Designing a nanobody against Cmr5

How can a nanobody grip a helical surface where nonpolar and aromatic side chains lie among charged ones? It has to cover the greasy parts closely without leaving nearby charges stripped of water and short of a partner. That is the problem posed by this site on the CRISPR type III-B/RAMP module-associated protein Cmr5 from Desulfitobacterium dehalogenans.

Target sequence: MSVKSFYLERAKYAYDEIVEFKKKHSNNQSKSQSKLKSYSKSIPSYIKMNGLLATVAFLNNKRNGNDSVDKEAYKGLYDITVKWLKQAGFLKIENNDLLDSLVKSSPSKYKNVEREVLSLFTWIRRFAEGELEGED

Starting nanobody: QVQLVESGGGLVQAGGSLRLSCAASGFTRRFYIEAWYRQAPGKEREWVAAIIVGNGDTKYADSVKGRFTISRDNAKNTVYLQMNSLKPEDTAVYYCYVLSGGEYWGQGTQVTVSA

The predicted pose of the binder on its target:
């Protein structure tokens, strides 16, 4: 029966994660920051056009790819999403396997998770735009 | 030096109105969110209202919808909380909150609503 608002909790979470990503990628190459900024703009449209499951499959493939800069950006977006869905209680996710959790979800839970991920990315985009280095 | 200074609190009868102000000074980073929280004695601090700097979107806790209005004067970096139809359960210390290169809190201003 919590009266806590996910609106501000979601925003604070996204802010902290973007700042943490910036810290982790400031000493190596800021190109991963630029890539995360660019990709965070694309994710909401990808979800709306192709659905959440296809988007997660795409992120999962890319976070395991060969390009170290792209890989770190996609891994960042994937991990930020998984961590939020777990701590906010939207999904039980084992072994960092978001695809498996989504496939096993009821239609109504899947739809709620999709809305939540879209809402989370509204904040991720804003904070990435404002805090991350590099031109996209 | 970064500062948030609240004003406008006080004692008011139930059904009355108050307008809180929070003046921000010394900030050099982009403002993302400005909000009001409140804390009654022995209770956790709770969110009341928020405004998104830039696009002006506002959001309210269910307990204050239709009674409270948050607004912002961009030129002065000042956020306001207009509180109408006040109830005794609105009695609390009200805190200004800013997200701008970090989280910042004001010192709080007391609002007391008598029956």
């Amino acid at each position: 029966m919590s009266v806590k608002s996910f609106y501000l909790e979601r925003a604070k979470y996204a802010y902290d994660e973007i700042v943490e990503f910036k810290k982790k990628h400031s000493n190596n190459q800021s190109k991963s920051q630029s890539k995360l900024k660019s990709y965070s703009k694309s994710i909401p449209s990808y979800i709306k056009m192709n659905g959440l499951l296809a988007t997660v499959a795409f992120l999962n493939n890319k976070r395991n790819g060969n390009d170290s800069v792209d890989k770190e950006a996609y891994k960042g977006l994937y991990d930020i999403t998984v961590k939020w869905l777990k701590q906010a209680g939207f999904l039980k996710i084992e072994n960092n396997d978001l695809l498996d959790s989504l496939v096993k979800s009821s239609p109504s839970k899947y739809k709620n998770v999709e809305r939540e991920v879209l809402s989370l990315f509204t904040w991720i985009r804003r904070f990435a735009e404002g805090e991350l280095e590099g031109e996209d | 030096q970064v500062q948030l200074v609240e004003s406008g609190g006080g004692l008011v009868q139930a059904g009355g109105s108050l307008r809180l102000s929070c003046a921000a000074s010394g900030f050099t980073r982009r403002f993302y969110i400005e909000a009001w929280y409140r804390q009654a004695p022995g209770k956790e601090r709770e969110w009341v209202a928020a405004i998104i700097v830039g696009n002006g979107d506002t959001k309210y806790a269910d307990s204050v919808k239709g009674r409270f209005t948050i607004s912002r004067d961009n030129a002065k970096n000042t956020v306001y909380l207009q509180m109408n139809s006040l109830k005794p359960e609105d009695t609390a210390v009200y805190y200004c909150y800013v997200l701008s290169g970090g989280e910042y809190w004001g010192q709080g201003t007391q609002v007391t609503v008598s029956a």

Residues are numbered sequentially along each chain, not by an antibody scheme. All structures and rankings here are computed from modeled interfaces, so any statement about binding is a prediction rather than a measurement.

In the starting model, the binder's CDR1 loop meets target Glu131 through Arg29 and Tyr32, and target Leu8 and Trp123 through Ile33. Framework residues Tyr37 and Trp47 also rest on that leucine. CDR2 lies against target Tyr7 and Trp123, while CDR3 reaches target Lys12, Tyr15 and Phe127. Each candidate is made from the running best and compared with it.

1. Q: How does Phe31Ile/Ile33Val, in CDR1, compare with the start? A: It ranks better and becomes the running best. Binder position 31 has no lasting target contact with either side chain. The shorter Val33 keeps target Trp123 but lets go of Leu8. Elsewhere, binder Trp47 and Ala50 replace Ile52 against target Tyr7, binder Tyr97 reaches Leu8, and binder Glu103 loses its salt bridge to Lys12. The binder may be settling a little differently, but neither substitution can be credited alone.

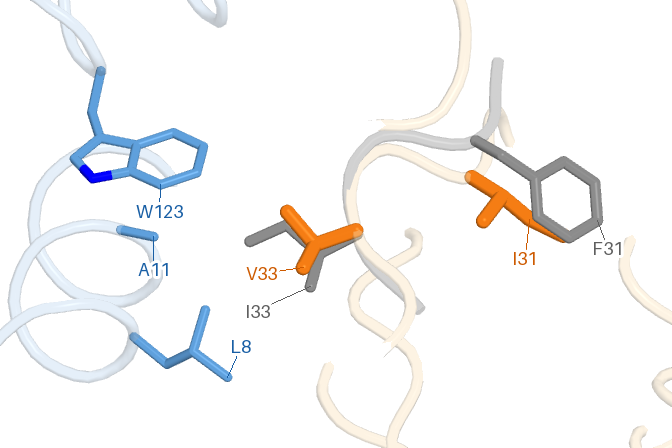
Ile33Val and Phe31Ile with target Leu8, Ala11 and Trp123, with old side chains in gray, new ones in orange and target residues in blue. Dashes in these pictures mark polar contacts in a single prediction; the text goes by what most predictions agree on, which may be fewer bonds.

2. Q: What does Arg29Thr/Val33Asp do in CDR1? A: The candidate ranks far worse and is dropped. No reliable complex is predicted, so only the old contacts offer clues. Binder Arg29 forms a salt bridge with target Glu131, which neutral threonine cannot reproduce. Aspartate at 33 brings a charge where valine rests on target Trp123. Either change, or both, could be responsible.

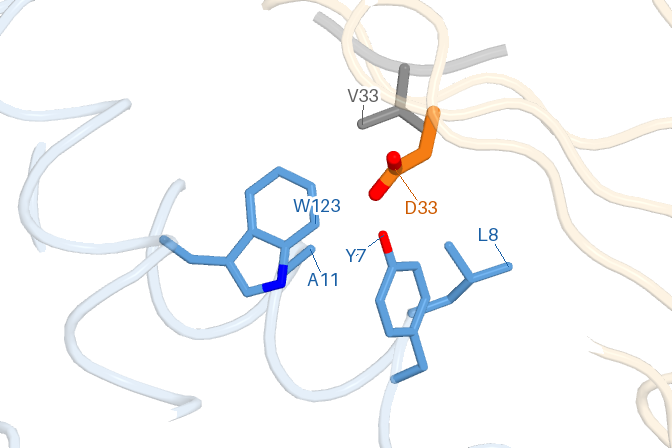
Val33Asp with target Tyr7, Leu8, Ala11 and Trp123.

3. Q: How does Glu103His fare in CDR3? A: It ranks better, and His103 joins the running best. The binder's glutamate only leans on target Lys12 at this stage. Histidine keeps that contact and also touches and hydrogen-bonds to target Asp16, plausibly because a hydrogen-bond donor suits an aspartate better than another negative charge does. Binder Tyr97 moves from target Leu8 to Lys12, while binder Ala50 and Ile52 lose touch with target Tyr7 and Arg126, respectively.

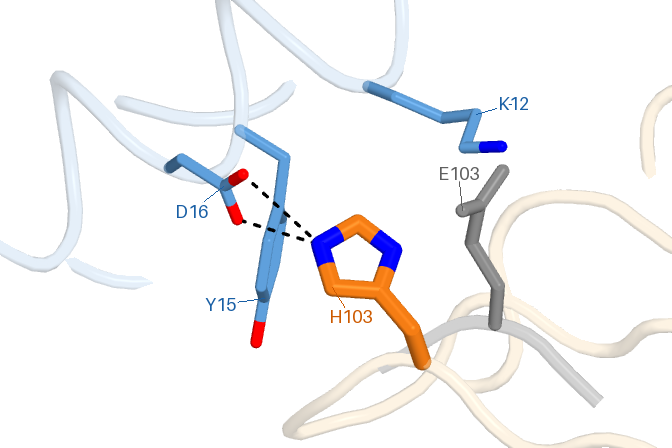
Glu103His with target Lys12, Tyr15 and Asp16.

4. Q: What comes of Ala35Trp/Val53Tyr, spanning CDR1 and CDR2? A: This pair ranks far worse and is discarded. The model cannot place the binder with confidence. In the running best, binder Ala35 just grazes target Leu8, and Val53 has no consistent partner. Tryptophan may be too bulky for the space beside that leucine, although this candidate cannot separate its effect from the tyrosine's.

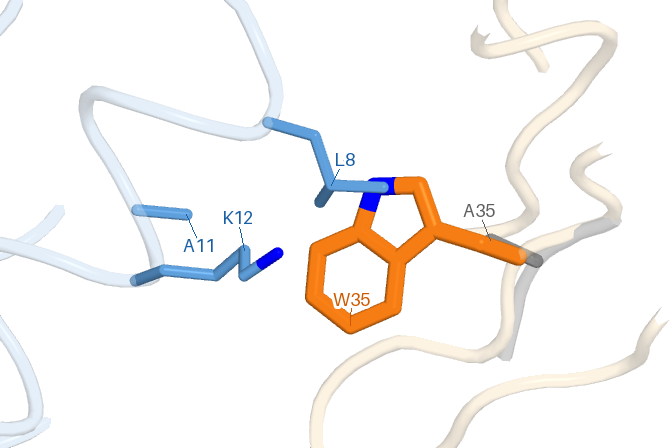
Ala35Trp, laid onto the earlier design's pose, with target Leu8, Ala11 and Lys12.

5. Q: And what of Ala35Leu on its own? A: It too ranks far worse, so Ala35 stays. Again no dependable binding arrangement emerges, and this time one substitution accounts for it. The alanine's faint contact with target Leu8 evidently need not mean there is a cavity to fill. A larger side chain probably crowds the interface or the binder's own neighboring residues, which would fit the tryptophan result as well.

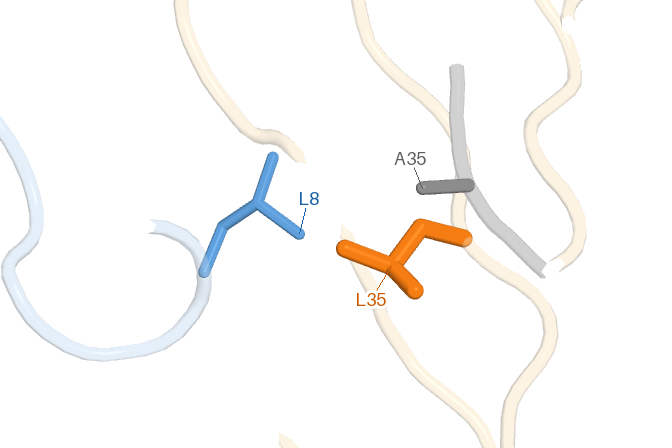
Ala35Leu with target Leu8.

6. Q: Where does His103Gln, in CDR3, rank? A: It ranks worse, and the running best keeps histidine. Binder Gln103 still lies against target Lys12 but loses Asp16, hydrogen bond included. The accompanying shifts at binder Ala50, Ile52 and Tyr97 also revert to the pattern seen with glutamate. Glutamine can donate hydrogen bonds, so the result suggests that the shape of the histidine ring matters in presenting a donor to the aspartate.

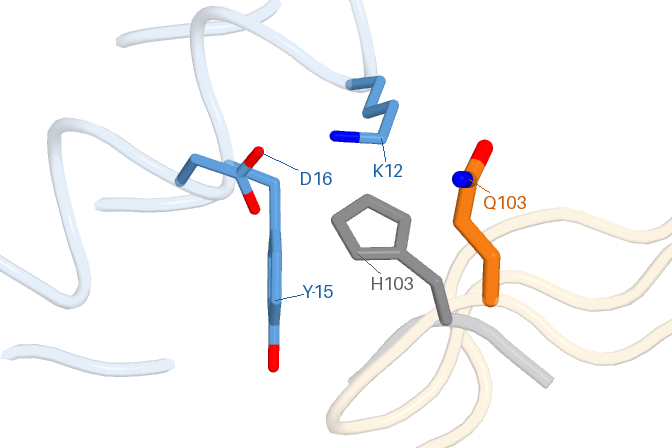
His103Gln with target Lys12, Tyr15 and Asp16.

7. Q: What is the effect of Tyr32Phe in CDR1? A: The design ranks far worse, and tyrosine is retained. The binder's ring still sits against target Tyr15, Phe127 and Glu131, and it trades contact with Arg126 for Gly130. What disappears is the hydrogen bond to Glu131. Since the two side chains differ only by a hydroxyl, the likely cost is covering that target carboxylate without offering it a polar partner.

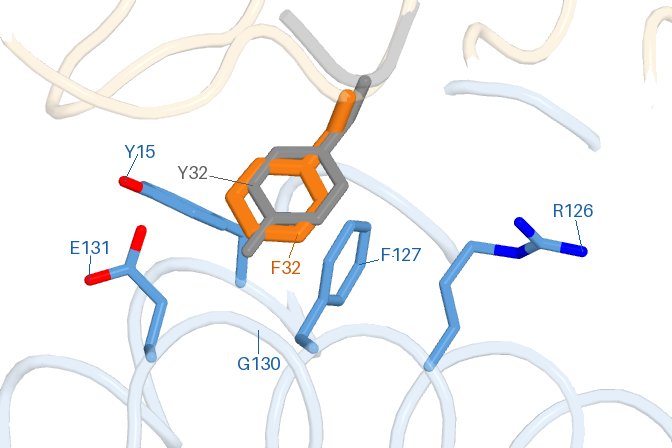
Tyr32Phe with target Tyr15, Arg126, Phe127, Gly130 and Glu131.

8. Q: How does Ile52Leu/Tyr97Met, in CDR2 and CDR3, turn out? A: It ranks far worse and is not carried forward. The prediction settles on no trustworthy complex. Binder Ile52 had rested on target Trp123, and Tyr97 on target Lys12. Leucine moves the side chain's branch point, while methionine replaces a flat ring with a flexible chain. Either could spoil a close fit, and the blame cannot be divided.

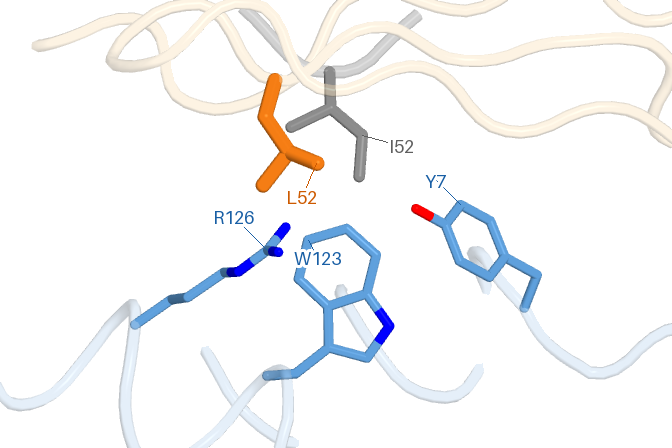
Ile52Leu with target Tyr7, Trp123 and Arg126.

9. Q: What happens with His103Arg in CDR3? A: Arginine ranks far worse, leaving His103 in place. There is no credible bound model to inspect. Arginine might seem a natural partner for target Asp16, but the binder's histidine also lies against target Lys12. A long, positively charged side chain may repel that lysine or simply not fit. Of the residues tried here, histidine alone is seen to engage both.

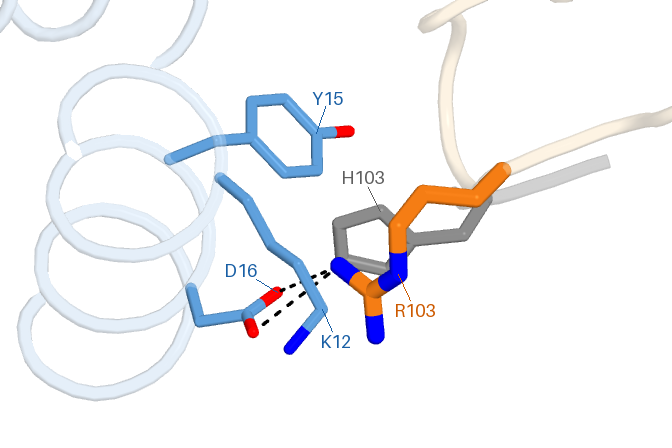
His103Arg with target Lys12, Tyr15 and Asp16.

10. Q: How does the design respond to Tyr32Gly in CDR1? A: It ranks far worse, and the substitution is rejected. The binder's placement becomes uncertain. Glycine removes the ring that meets target Tyr15, Arg126 and Phe127, along with the hydroxyl that bonds to Glu131, and it may loosen the loop. Phenylalanine at least keeps a defined interface, which suggests that the ring helps seat the binder while the hydroxyl satisfies the glutamate.

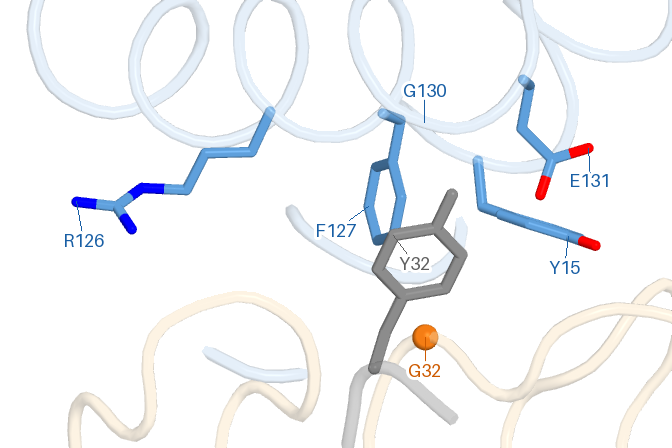
Tyr32Gly with target Tyr15, Arg126, Phe127, Gly130 and Glu131.

11. Q: What does Val53Arg do in CDR2? A: It ranks better and is adopted into the running best. Where valine has no regular target contact, binder Arg53 makes a hydrogen bond with target Arg126 that involves the backbone. Binder Ile52 also regains target Tyr7. Two arginines cannot form a salt bridge, so the gain more likely comes from this hydrogen bond and the seating of the loop than from charge pairing.

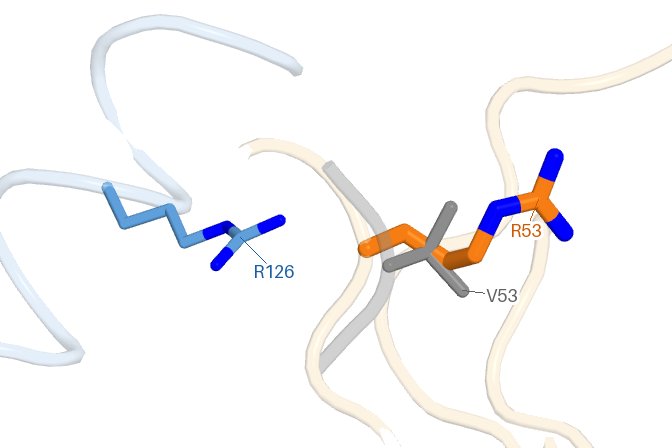
Val53Arg with target Arg126.

12. Q: How does Lys59Tyr perform in CDR2? A: It ranks worse, so Lys59 remains. Both binder side chains lie against target Tyr7, and the new ring finds no further partner. Meanwhile binder Ala50 loses the contact with target Leu8 that it has in the running best. Lysine's flexible chain may accommodate the target tyrosine more easily than a rigid ring does, though the contacts only hint at this.

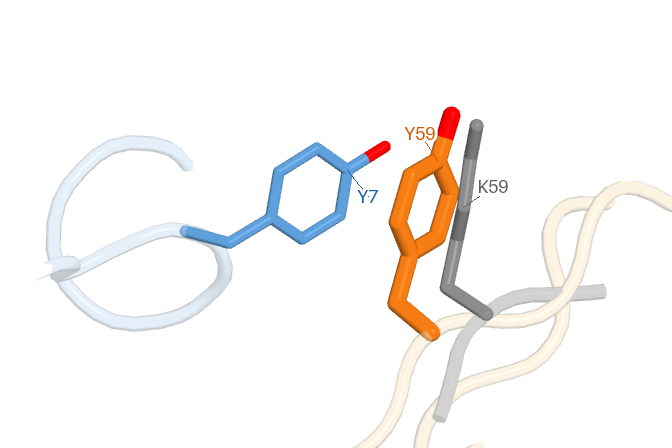
Lys59Tyr with target Tyr7.

13. Q: What follows from Gly54Asn in CDR2? A: The ranking stays about the same, and the running best keeps glycine. Binder Gly54 only brushes target Arg126, whereas asparagine rests against it. However, the backbone hydrogen bond between binder Arg53 and that same target arginine is lost. The gain and the loss appear to cancel.

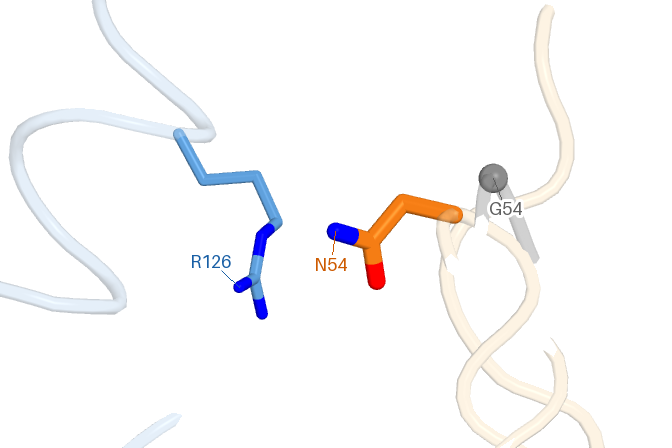
Gly54Asn with target Arg126.

14. Q: Where does Val33Gly, in CDR1, leave the design? A: It ranks far worse and is set aside. In the current running best, binder Val33 touches both Leu8 and Trp123 of the target, while glycine holds on to neither. Removing the side chain probably leaves a gap over this nonpolar patch. The position tolerates isoleucine in the starting design, which also fits a need for some hydrophobic bulk.

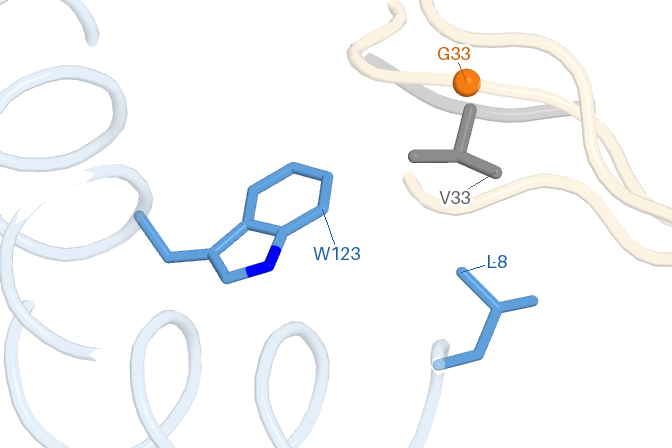
Val33Gly with target Leu8 and Trp123.

15. Q: What is the result of Val33Thr/Gly102Asp, in CDR1 and CDR3? A: The candidate ranks far worse, and neither substitution is kept. Modeling yields no convincing complex. Threonine resembles valine in shape but brings a hydroxyl toward target Leu8 and Trp123. Binder Gly102 makes a backbone hydrogen bond with target Tyr15, and adding a charged side chain could disturb the loop geometry behind it. Both explanations remain open.

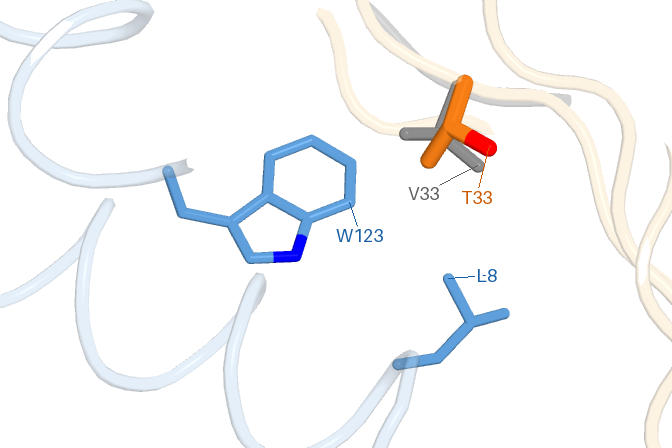
Val33Thr with target Leu8 and Trp123.

16. Q: How does Leu99Trp fare in CDR3? A: It ranks far worse, and the running best is unchanged. No well-defined docking position is found. Binder Leu99 sits against target Tyr15 and Phe127, where a flexible aliphatic side chain can nestle against the rings. Tryptophan is also hydrophobic, but its broad, rigid indole probably needs more room than this spot provides.

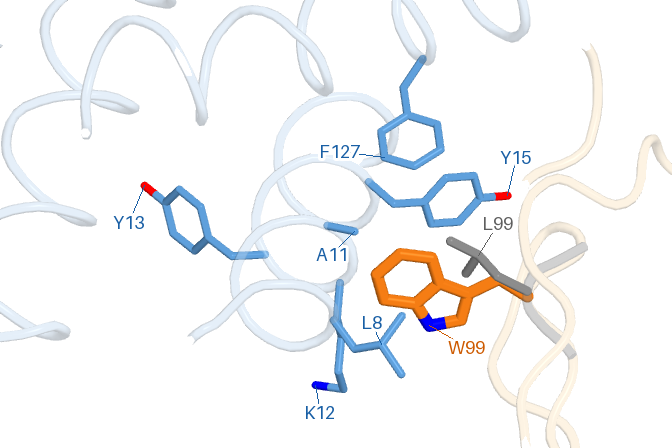
Leu99Trp with target Leu8, Ala11, Lys12, Tyr13, Tyr15 and Phe127.

The best design overall is candidate 11, which carries Phe31Ile/Ile33Val/Val53Arg/Glu103His. It ranks far better than the start, and its predicted interface is moderately confident.

Final nanobody: QVQLVESGGGLVQAGGSLRLSCAASGFTRRIYVEAWYRQAPGKEREWVAAIIRGNGDTKYADSVKGRFTISRDNAKNTVYLQMNSLKPEDTAVYYCYVLSGGHYWGQGTQVTVSA

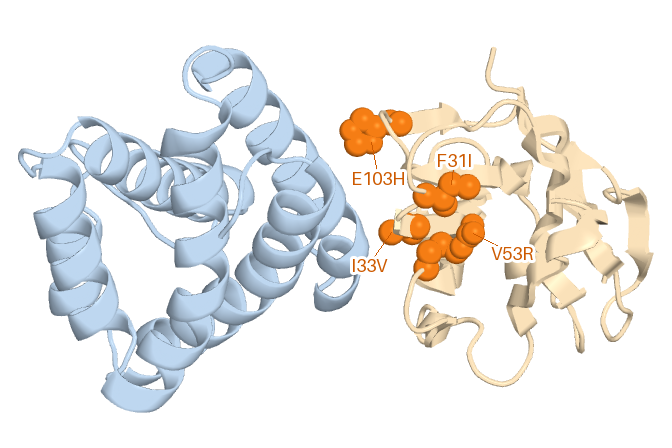
The whole final complex, with the target in pale blue, the binder in pale orange and the side chains that differ from the start as orange spheres.

What does this target want from a binder? Over its nonpolar patches, the predictions favor hydrophobic side chains of modest size: binder Val33 on target Leu8 and Trp123, Ile52 on Tyr7 and Trp123, and Leu99 on Tyr15 and Phe127. Binder Tyr37, Trp47 and Ala50 also cover target Leu8, with a small Ala35 beside it, and Lys59 is preferred to tyrosine against target Tyr7.

For the polar groups, the predictions favor well-placed partners. Binder Tyr32 supplies both a ring and a hydrogen bond to target Glu131, alongside the salt bridge from Arg29. Binder His103 spans target Lys12 and Asp16. Backbone hydrogen bonds link binder Arg53 to target Arg126, and binder Gly101 and Gly102 to target Tyr15.

The clearest things to avoid in the binder, by these predictions, are extra bulk at 35 or 99, loss of the side chain at 32 or 33, loss of the hydroxyl at 32, and glutamine or arginine in place of His103. Polar residues at 33 also look unfavorable, although they are tested only alongside other substitutions.